Biochemist: A lone tryptophan sits at one edge of the site on our target, a calcium-mediated lectin domain-containing protein from Photorhabdus.

The target sequence is: MTAYANTNIPQTVKVYIDNLLVDTLTGKGQNNLMATKAYTSGTGKICIEIEGDGKPCKLRYFDNIFDGKPGTAIISAENGTNDNYNDSVVFLNWPLT

The starting 86-residue minibinder is: MSLREQLKLAREIFKQYKKYFSKKEVKKMEKLFDKAEKGDEKAIAKTMISFASLMTKNVSEGLGAYGRKPDEDDPIYINIYKKKNQ

Co-folded model of the target and the binder:
């Protein structure tokens, strides 16, 4: 997983695997790497929450997921009103290990 | 996976979906990928952010790619072992 911030409003990314909170990432600034990490995928159930300044962001996503195959998911977040969906972004690639 | 490897993967995905984007969007993204491949972590970040916005926007606006659009205020739920024949 890799997460980026792209706004001066503090962004928080919460990562859940199998309903357990496994990480909380924070960051702000333009074009700023928040984290690049590997996780143990458990049963493959992943939940991503993104907040800006303590409020839930509007989210969009793209995925290319096939059972037992390498895959990619992309999440983009908008915490304002300009709806360009680039205030933070999350990339998931699997295997997550 | 390194940032360079993620950048390469992103460019491969972009090429697979290139026909769904305008000529202007494609030209912009190709320049960004070129700069990121020769640039530092900030150049990679700029390109990856632009790529993510492009991919999620076009799918969400009815591009017809894979996956589903969630409600905007809801968390994103992903099952990496989803079955093909739903």
């Amino acid at each position: 997983m890799t997460a980026y911030a792209n706004t001066n409003i503090p962004q928080t990314v919460k990562v859940y695997i199998d309903n357990l909170l496994v990480d909380t990432l924070t960051g702000k600034g333009q074009n700023n790497l928040m984290a690049t990490k590997a996780y143990t995928s458990g049963t493959g159930k992943i939940c991503i929450e993104i907040e800006g300044d303590g409020k839930p962001c509007k989210l969009r996503y793209f995925d290319n997921i096939f059972d037992g195959k390498p895959g990619t998911a992309i999440i983009s977040a908008e915490n304002g009103t300009n709806d360009n969906y680039n205030d933070s972004v999350v990339f998931l690639n699997w295997p997550l290990t | 996976m390194s940032l360079r490897e993620q950048l390469k993967l992103a460019r491969e995905i972009f090429k697979q979906y290139k026909k769904y984007f305008s000529k202007k969007e494609v030209k912009k993204m190709e320049k960004l990928f070129d700069k990121a491949e020769k640039g530092d972590e900030k150049a990679i970040a700029k390109t990856m952010i632009s790529f993510a916005s492009l991919m999620t926007k076009n799918v969400s606006e009815g591009l017809g790619a894979y996956g589903r659009k969630p409600d905007e205020d809801d968390p994103i739920y992903i099952n990496i072992y989803k079955k093909k024949n739903q």

How do they meet?

Structural biologist: Binder helices 1 and 3 lie across target Y4, F62, I74 and F91, while a binder strand pairs with target I46 and I48 and leads toward that tryptophan, W94. All structures and mutation effects here are computed, not measured.

Biochemist: The starting design is our running best. Is S60K with Y81N predicted to let it engage the target more strongly?

Structural biologist: In the binder's loops, S60 grazes target R60, and Y81 rests on target T43 and G44. No, predicted binding is about as strong. N81 hydrogen-bonds to the target's T43 backbone, while K60 brings a like charge near target R60, perhaps offsetting that.

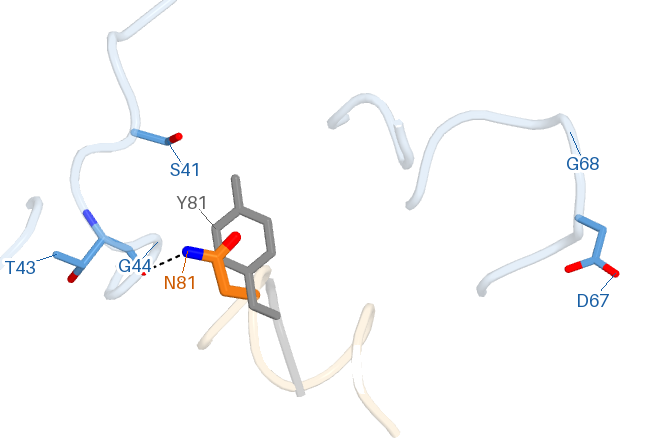
Y81N near target T43 and G44, with the old side chain gray, the new orange and target residues blue. Only one of the repeated predictions is pictured each time, with dashes for its possible hydrogen bonds; only those that persist from model to model count as bonds in the text.

Biochemist: Is the target expected to be held less tightly after I49D and M55F?

Structural biologist: On helix 3, I49 nestles among target Y4, N6, N86 and V89, and M55 meets target F62 and I74. Yes, far less tightly, in the prediction. No reliable pose emerges. Burying a charge or crowding in a ring could be responsible, but neither is isolated.

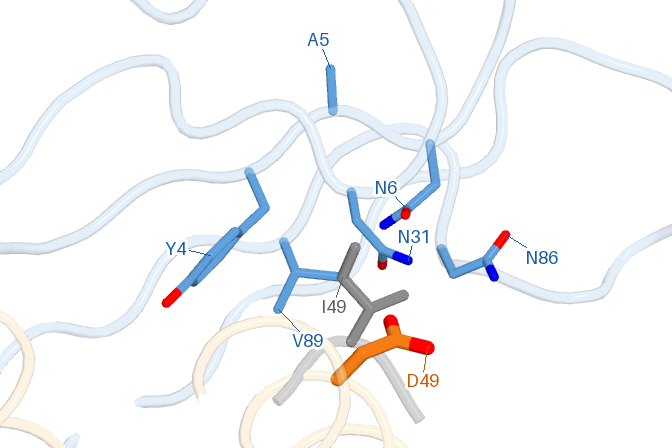
I49D beside target Y4, N6, N86 and V89.

Biochemist: My colleague thinks R68I with I80L has poorer predicted binding than the running best. Is that so?

Structural biologist: Loop residue R68 contacts target Y61, including through a backbone hydrogen bond, and I80 touches target G44 and W94. No, modelled binding is comparable. I68 still meets Y61 without that bond, while L80 adds target I46 and a backbone bond to W94, possibly an even trade.

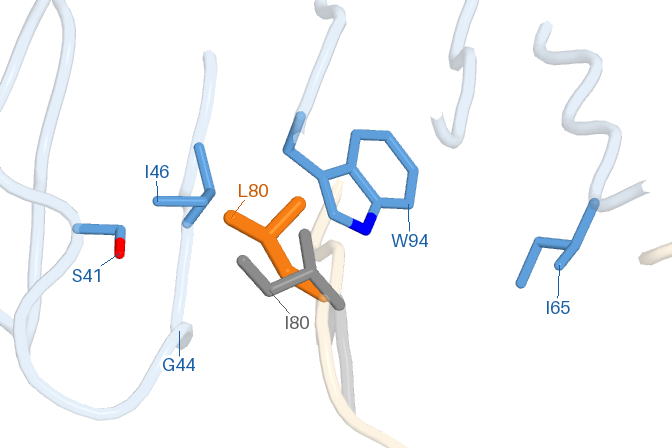
I80L beside target G44, I46 and W94.

Biochemist: Which way, if any, does K69P move computed binding?

Structural biologist: Binder K69 sits in a loop without lasting target contact. Predicted binding moves neither way. Proline finds no partner either, which probably explains the tolerance.

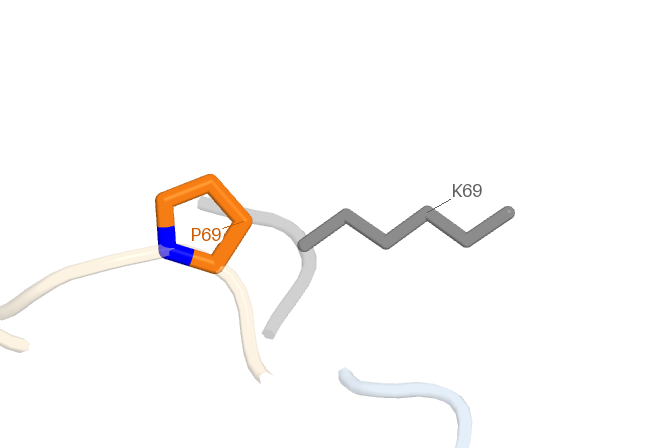
K69P, with the old binder laid onto the new pose and no target residue near enough to draw.

Biochemist: Will Q16R with K69M strengthen the modelled grip?

Structural biologist: Q16, on helix 1, brushes target N64, and binder K69 has no steady partner. No, the expected grip is similar. R16 only skims target N64 and F66, and M69 stays free, so both seem peripheral.

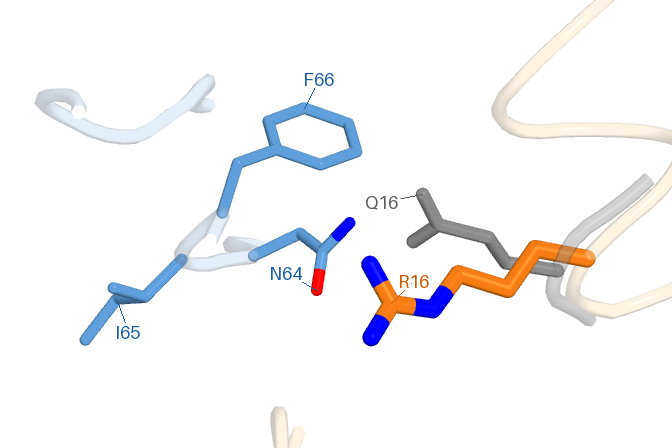
Q16R near target N64, I65 and F66.

Biochemist: Is E72S expected to loosen the hold?

Structural biologist: Loop residue E72 shares a backbone hydrogen bond with target L59. No, the predicted hold is tighter, and this candidate becomes the running best. S72 keeps that bond, binder R68 gains one to L59, and binder E61 and L63 bond to target D63. A small, uncharged residue may let the loop settle better.

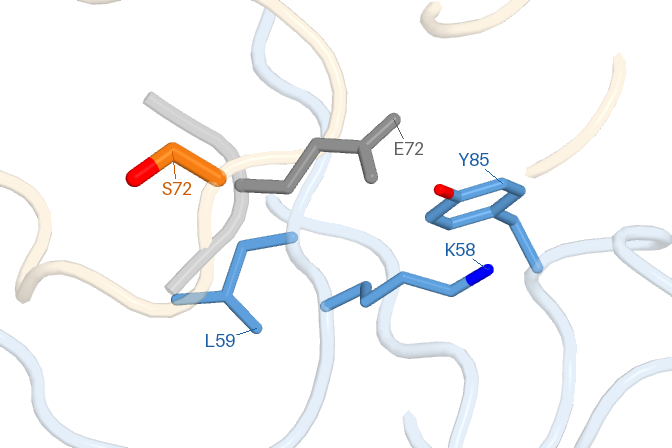
E72S near target K58, L59 and Y85.

Biochemist: My colleague thinks adding I80L alone gives poorer predicted binding. Your opinion?

Structural biologist: I80, just past the binder's strand, now lies against target G44, I46 and W94. Yes, the prediction sides with your colleague. L80 retains those partners, but binder E61, R68 and D71 lose hydrogen bonds to the target. The local contacts don't explain the decline.

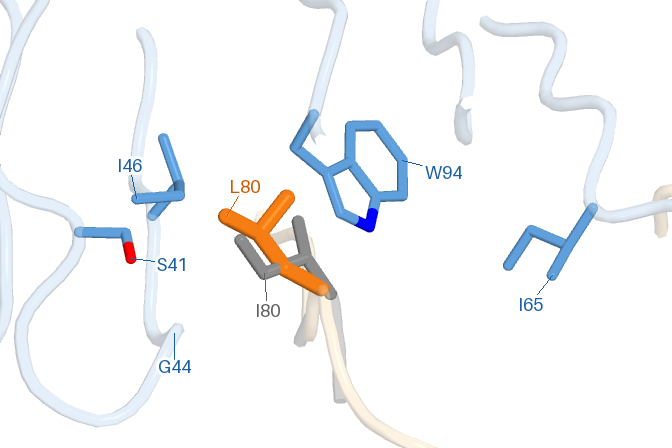
I80L among target G44, I46, I65 and W94.

Biochemist: In which direction, if any, does N79T take modelled binding?

Structural biologist: N79, on the binder's strand, lightly touches target T43, G44 and I65. Predicted binding goes down. T79 grazes only G44, and binder E61 and D71 lose backbone bonds. Threonine generally suits strands, so the cause is unclear.

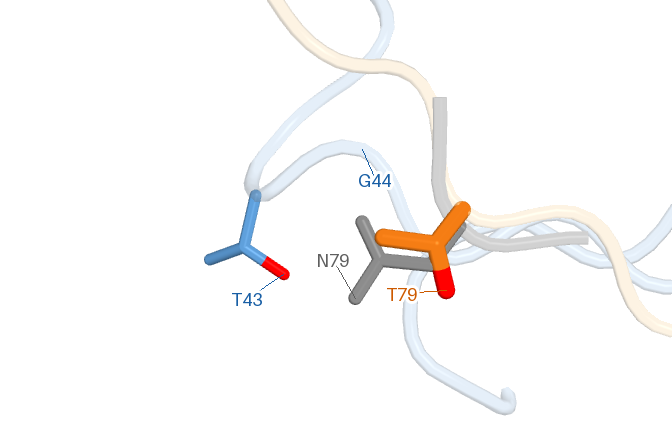
N79T beside target T43 and G44.

Biochemist: Is A52L with L63F predicted to engage the target more strongly?

Structural biologist: A52, on helix 3, faces target V89 and F91, and loop residue L63 bonds through its backbone to target D63. No, about as strongly, as modelled. L52 also reaches target I74, but binder F51 loses I74 and F91, and F63 loses the bond. Extra bulk seems merely to redistribute packing.

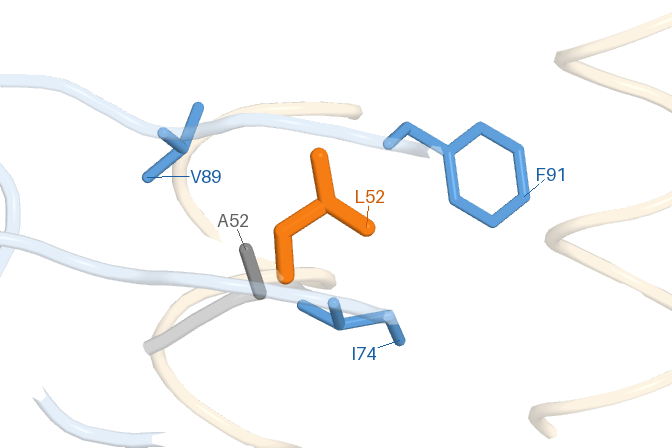
A52L against target I74, V89 and F91.

Biochemist: Is the target predicted to be held less tightly after I80P and Y81K?

Structural biologist: Binder I80 pairs with target G44 and touches I46 and W94, while Y81 contacts target S41, T43 and G44. No, computed binding is about equally tight. Both positions let go and the pose shifts. A new backbone pairing of binder S60 with target Y61 may help compensate.

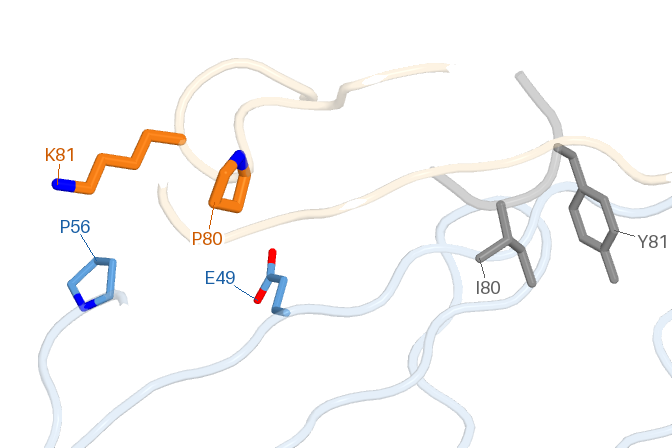
I80P and Y81K, with the old binder laid onto the new pose and target E49 and P56 drawn.

Biochemist: Is computed binding poorer with I78V, as my colleague suspects?

Structural biologist: Strand residue I78 pairs with target I46 and leans on target Y61. Yes, predicted binding is poorer. V78 keeps both partners and adds target A73 and L92, yet binder E61, L63 and D71 lose backbone bonds. Perhaps seating the shorter side chain unsettles that loop.

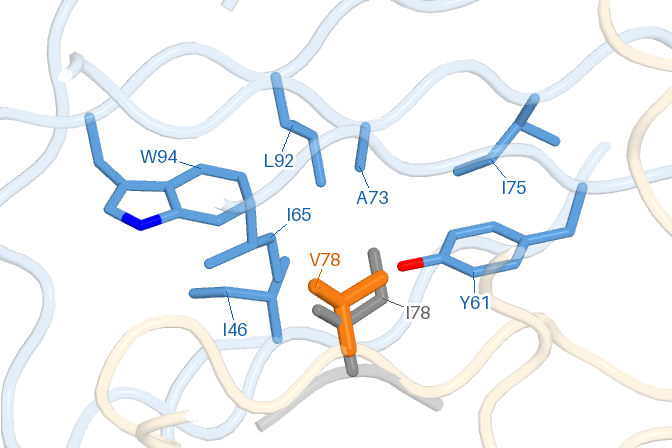
I78V among target I46, Y61, A73 and L92.

Biochemist: Give me the direction of any predicted change for T56L with G62P.

Structural biologist: T56, on helix 3, hydrogen-bonds to target S76 and touches R60, Y61 and I74. Loop residue G62 skims target Y61 and D63. Modelled binding declines. Leucine reaches target F62 but lacks the hydroxyl for S76, and P62 has no steady contact. The lost bond or a stiffer loop could be responsible.

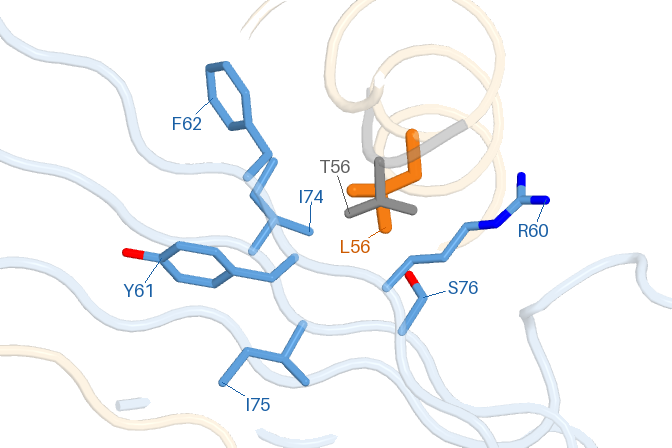
T56L beside target R60, Y61, F62 and S76.

Biochemist: Is D73K with I80L expected to give stronger engagement?

Structural biologist: Loop residue D73 touches target P56, and I80 meets target G44, I46 and W94. Yes, predicted binding is stronger, so both join E72S in the running best. K73 extends along target P56, C57 and K58, while L80 keeps the same partners. Lysine's reach may help, since I80L alone fared worse, but D73K is not isolated.

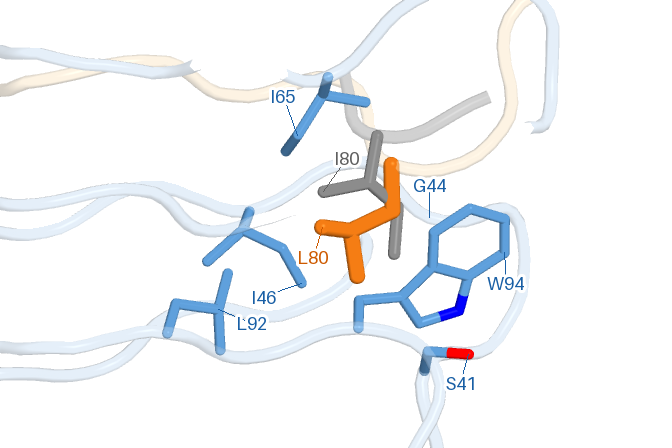
I80L near target I46, L92 and W94.

Biochemist: Will R68L with I76V weaken the predicted hold?

Structural biologist: Binder R68 now only brushes target L59. Strand residue I76 pairs with target I48 and fits against L59, Y61 and I75. Yes, the computed hold is far weaker. V76 keeps those partners and L68 settles on target R60 and Y61, so the contacts offer little explanation.

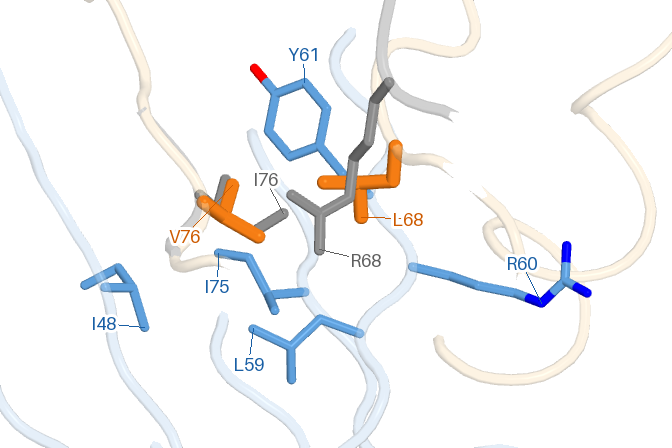
I76V and R68L near target I48, L59, R60 and Y61.

Biochemist: My colleague believes N79D has poorer modelled binding than the running best. Do you agree?

Structural biologist: Binder N79 grazes target G44 and I65. Yes, the prediction agrees, although D79 forms a salt bridge with target K45. Exposed salt bridges often repay little, and with threonine also worse, asparagine may suit this spot in ways the contacts miss.

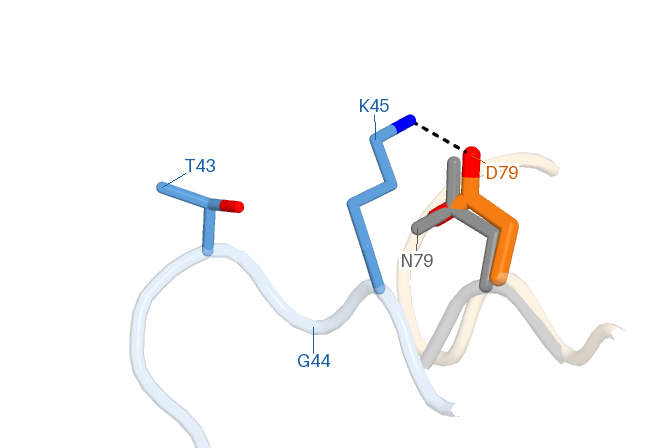
N79D beside target T43, G44 and K45.

Biochemist: For R68L alone, does computed binding rise, fall or stay level?

Structural biologist: Again, binder R68 just skims target L59. Predicted binding falls steeply, so this mutation could account for the drop alongside I76V. L68 meets target Y61, and binder S60 loses its bond there. Arginine may support this version of the loop, though R68I with I80L was tolerated in the starting design.

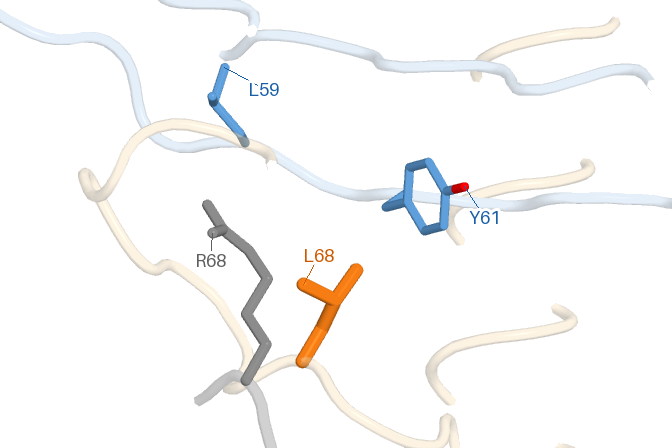
R68L near target L59 and Y61.

Biochemist: Is I76V with N79D predicted to engage the target more strongly?

Structural biologist: Binder I76 contacts target I48, L59, Y61 and I75, and N79 brushes target G44 and I65. No, less strongly, by prediction. V76 keeps its partners and D79 bridges to target K45. The result resembles N79D alone, leaving valine's effect uncertain.

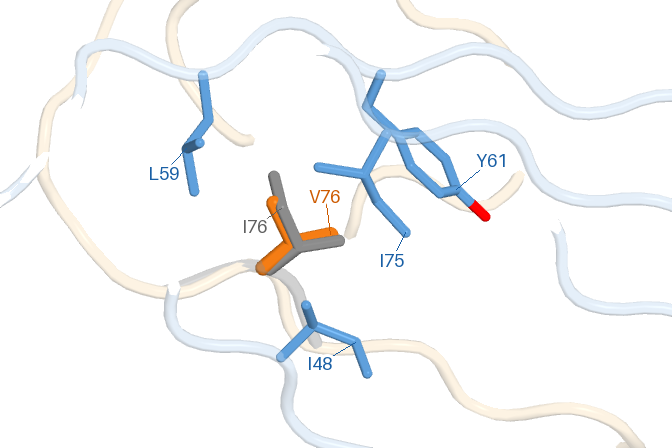
I76V among target I48, L59, Y61 and I75.

Biochemist: Will the modelled hold on the target be looser after K82F?

Structural biologist: K82, in the binder's tail, lightly touches target I65 and D67. Yes, a looser hold is expected. F82 finds no steady partner, and losing lysine's attraction to the acidic D67 may matter.

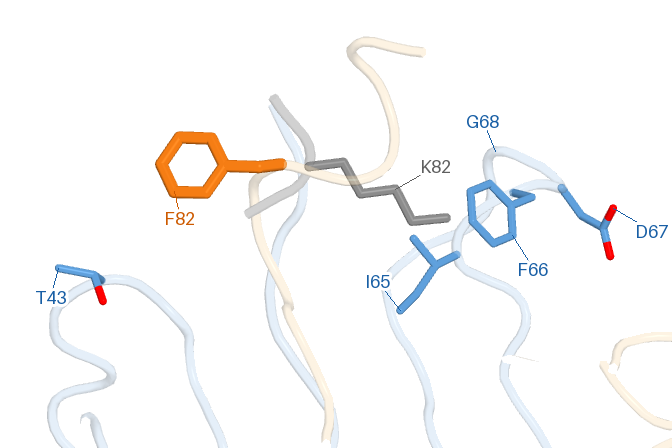
K82F near target I65, F66 and D67.

Biochemist: Is L9A predicted to be a poorer binder, as my colleague supposes?

Structural biologist: L9, on helix 1, just reaches target T72 and N93. No, predicted binding is comparable. Alanine gives up those glancing contacts, which apparently contribute little.

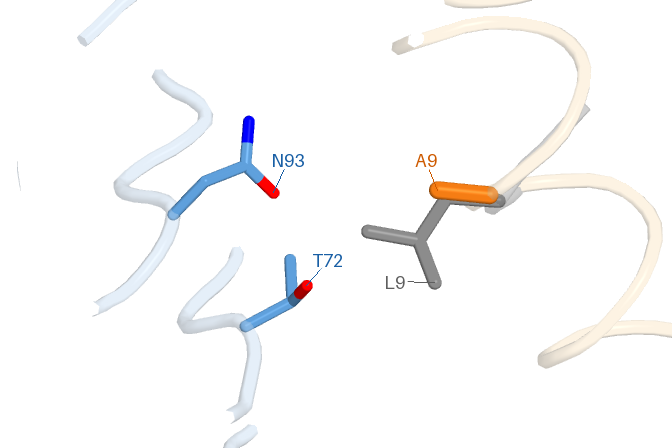
L9A near target T72 and N93.

Biochemist: Which candidate is best overall?

Structural biologist: The one carrying E72S, D73K and I80L, predicted to bind better than the start, with a confidently modelled interface.

Its sequence is: MSLREQLKLAREIFKQYKKYFSKKEVKKMEKLFDKAEKGDEKAIAKTMISFASLMTKNVSEGLGAYGRKPDSKDPIYINLYKKKNQ

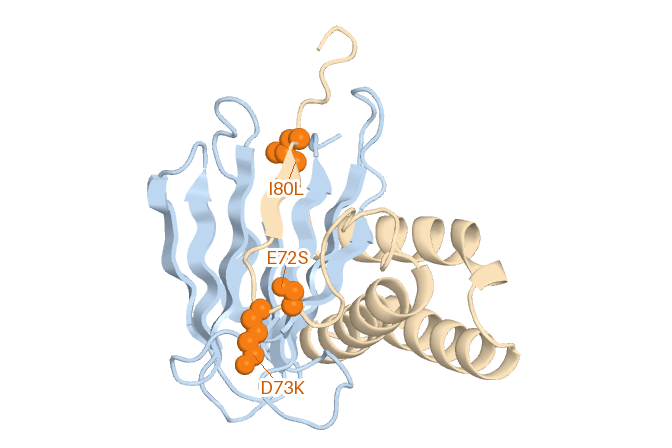
The final complex, target pale blue and binder pale orange, with the side chains from E72S, D73K and I80L as orange spheres.

Biochemist: So what does this target want from a binder?

Structural biologist: The predictions favor a hydrophobic helical face, with binder M48, I49, F51, A52 and M55 covering target Y4, F62, I74, V89 and F91, and the hydroxyl of binder T56 meeting target S76. They also favor a strand pairing with target I48 and I46, with isoleucine at binder positions 76 and 78, the evidence being clearer for 78. Around that strand they prefer binder R68, a small S72, N79 and K82, plus K73 and L80 together.

They discourage the mutation pairs I49D with M55F and T56L with G62P, along with leucine at binder position 68, valine at 78, threonine or aspartate at 79, and phenylalanine at 82. Binder positions 9, 16 and 69 appear tolerant, but sparse contact alone does not make a residue safe to replace.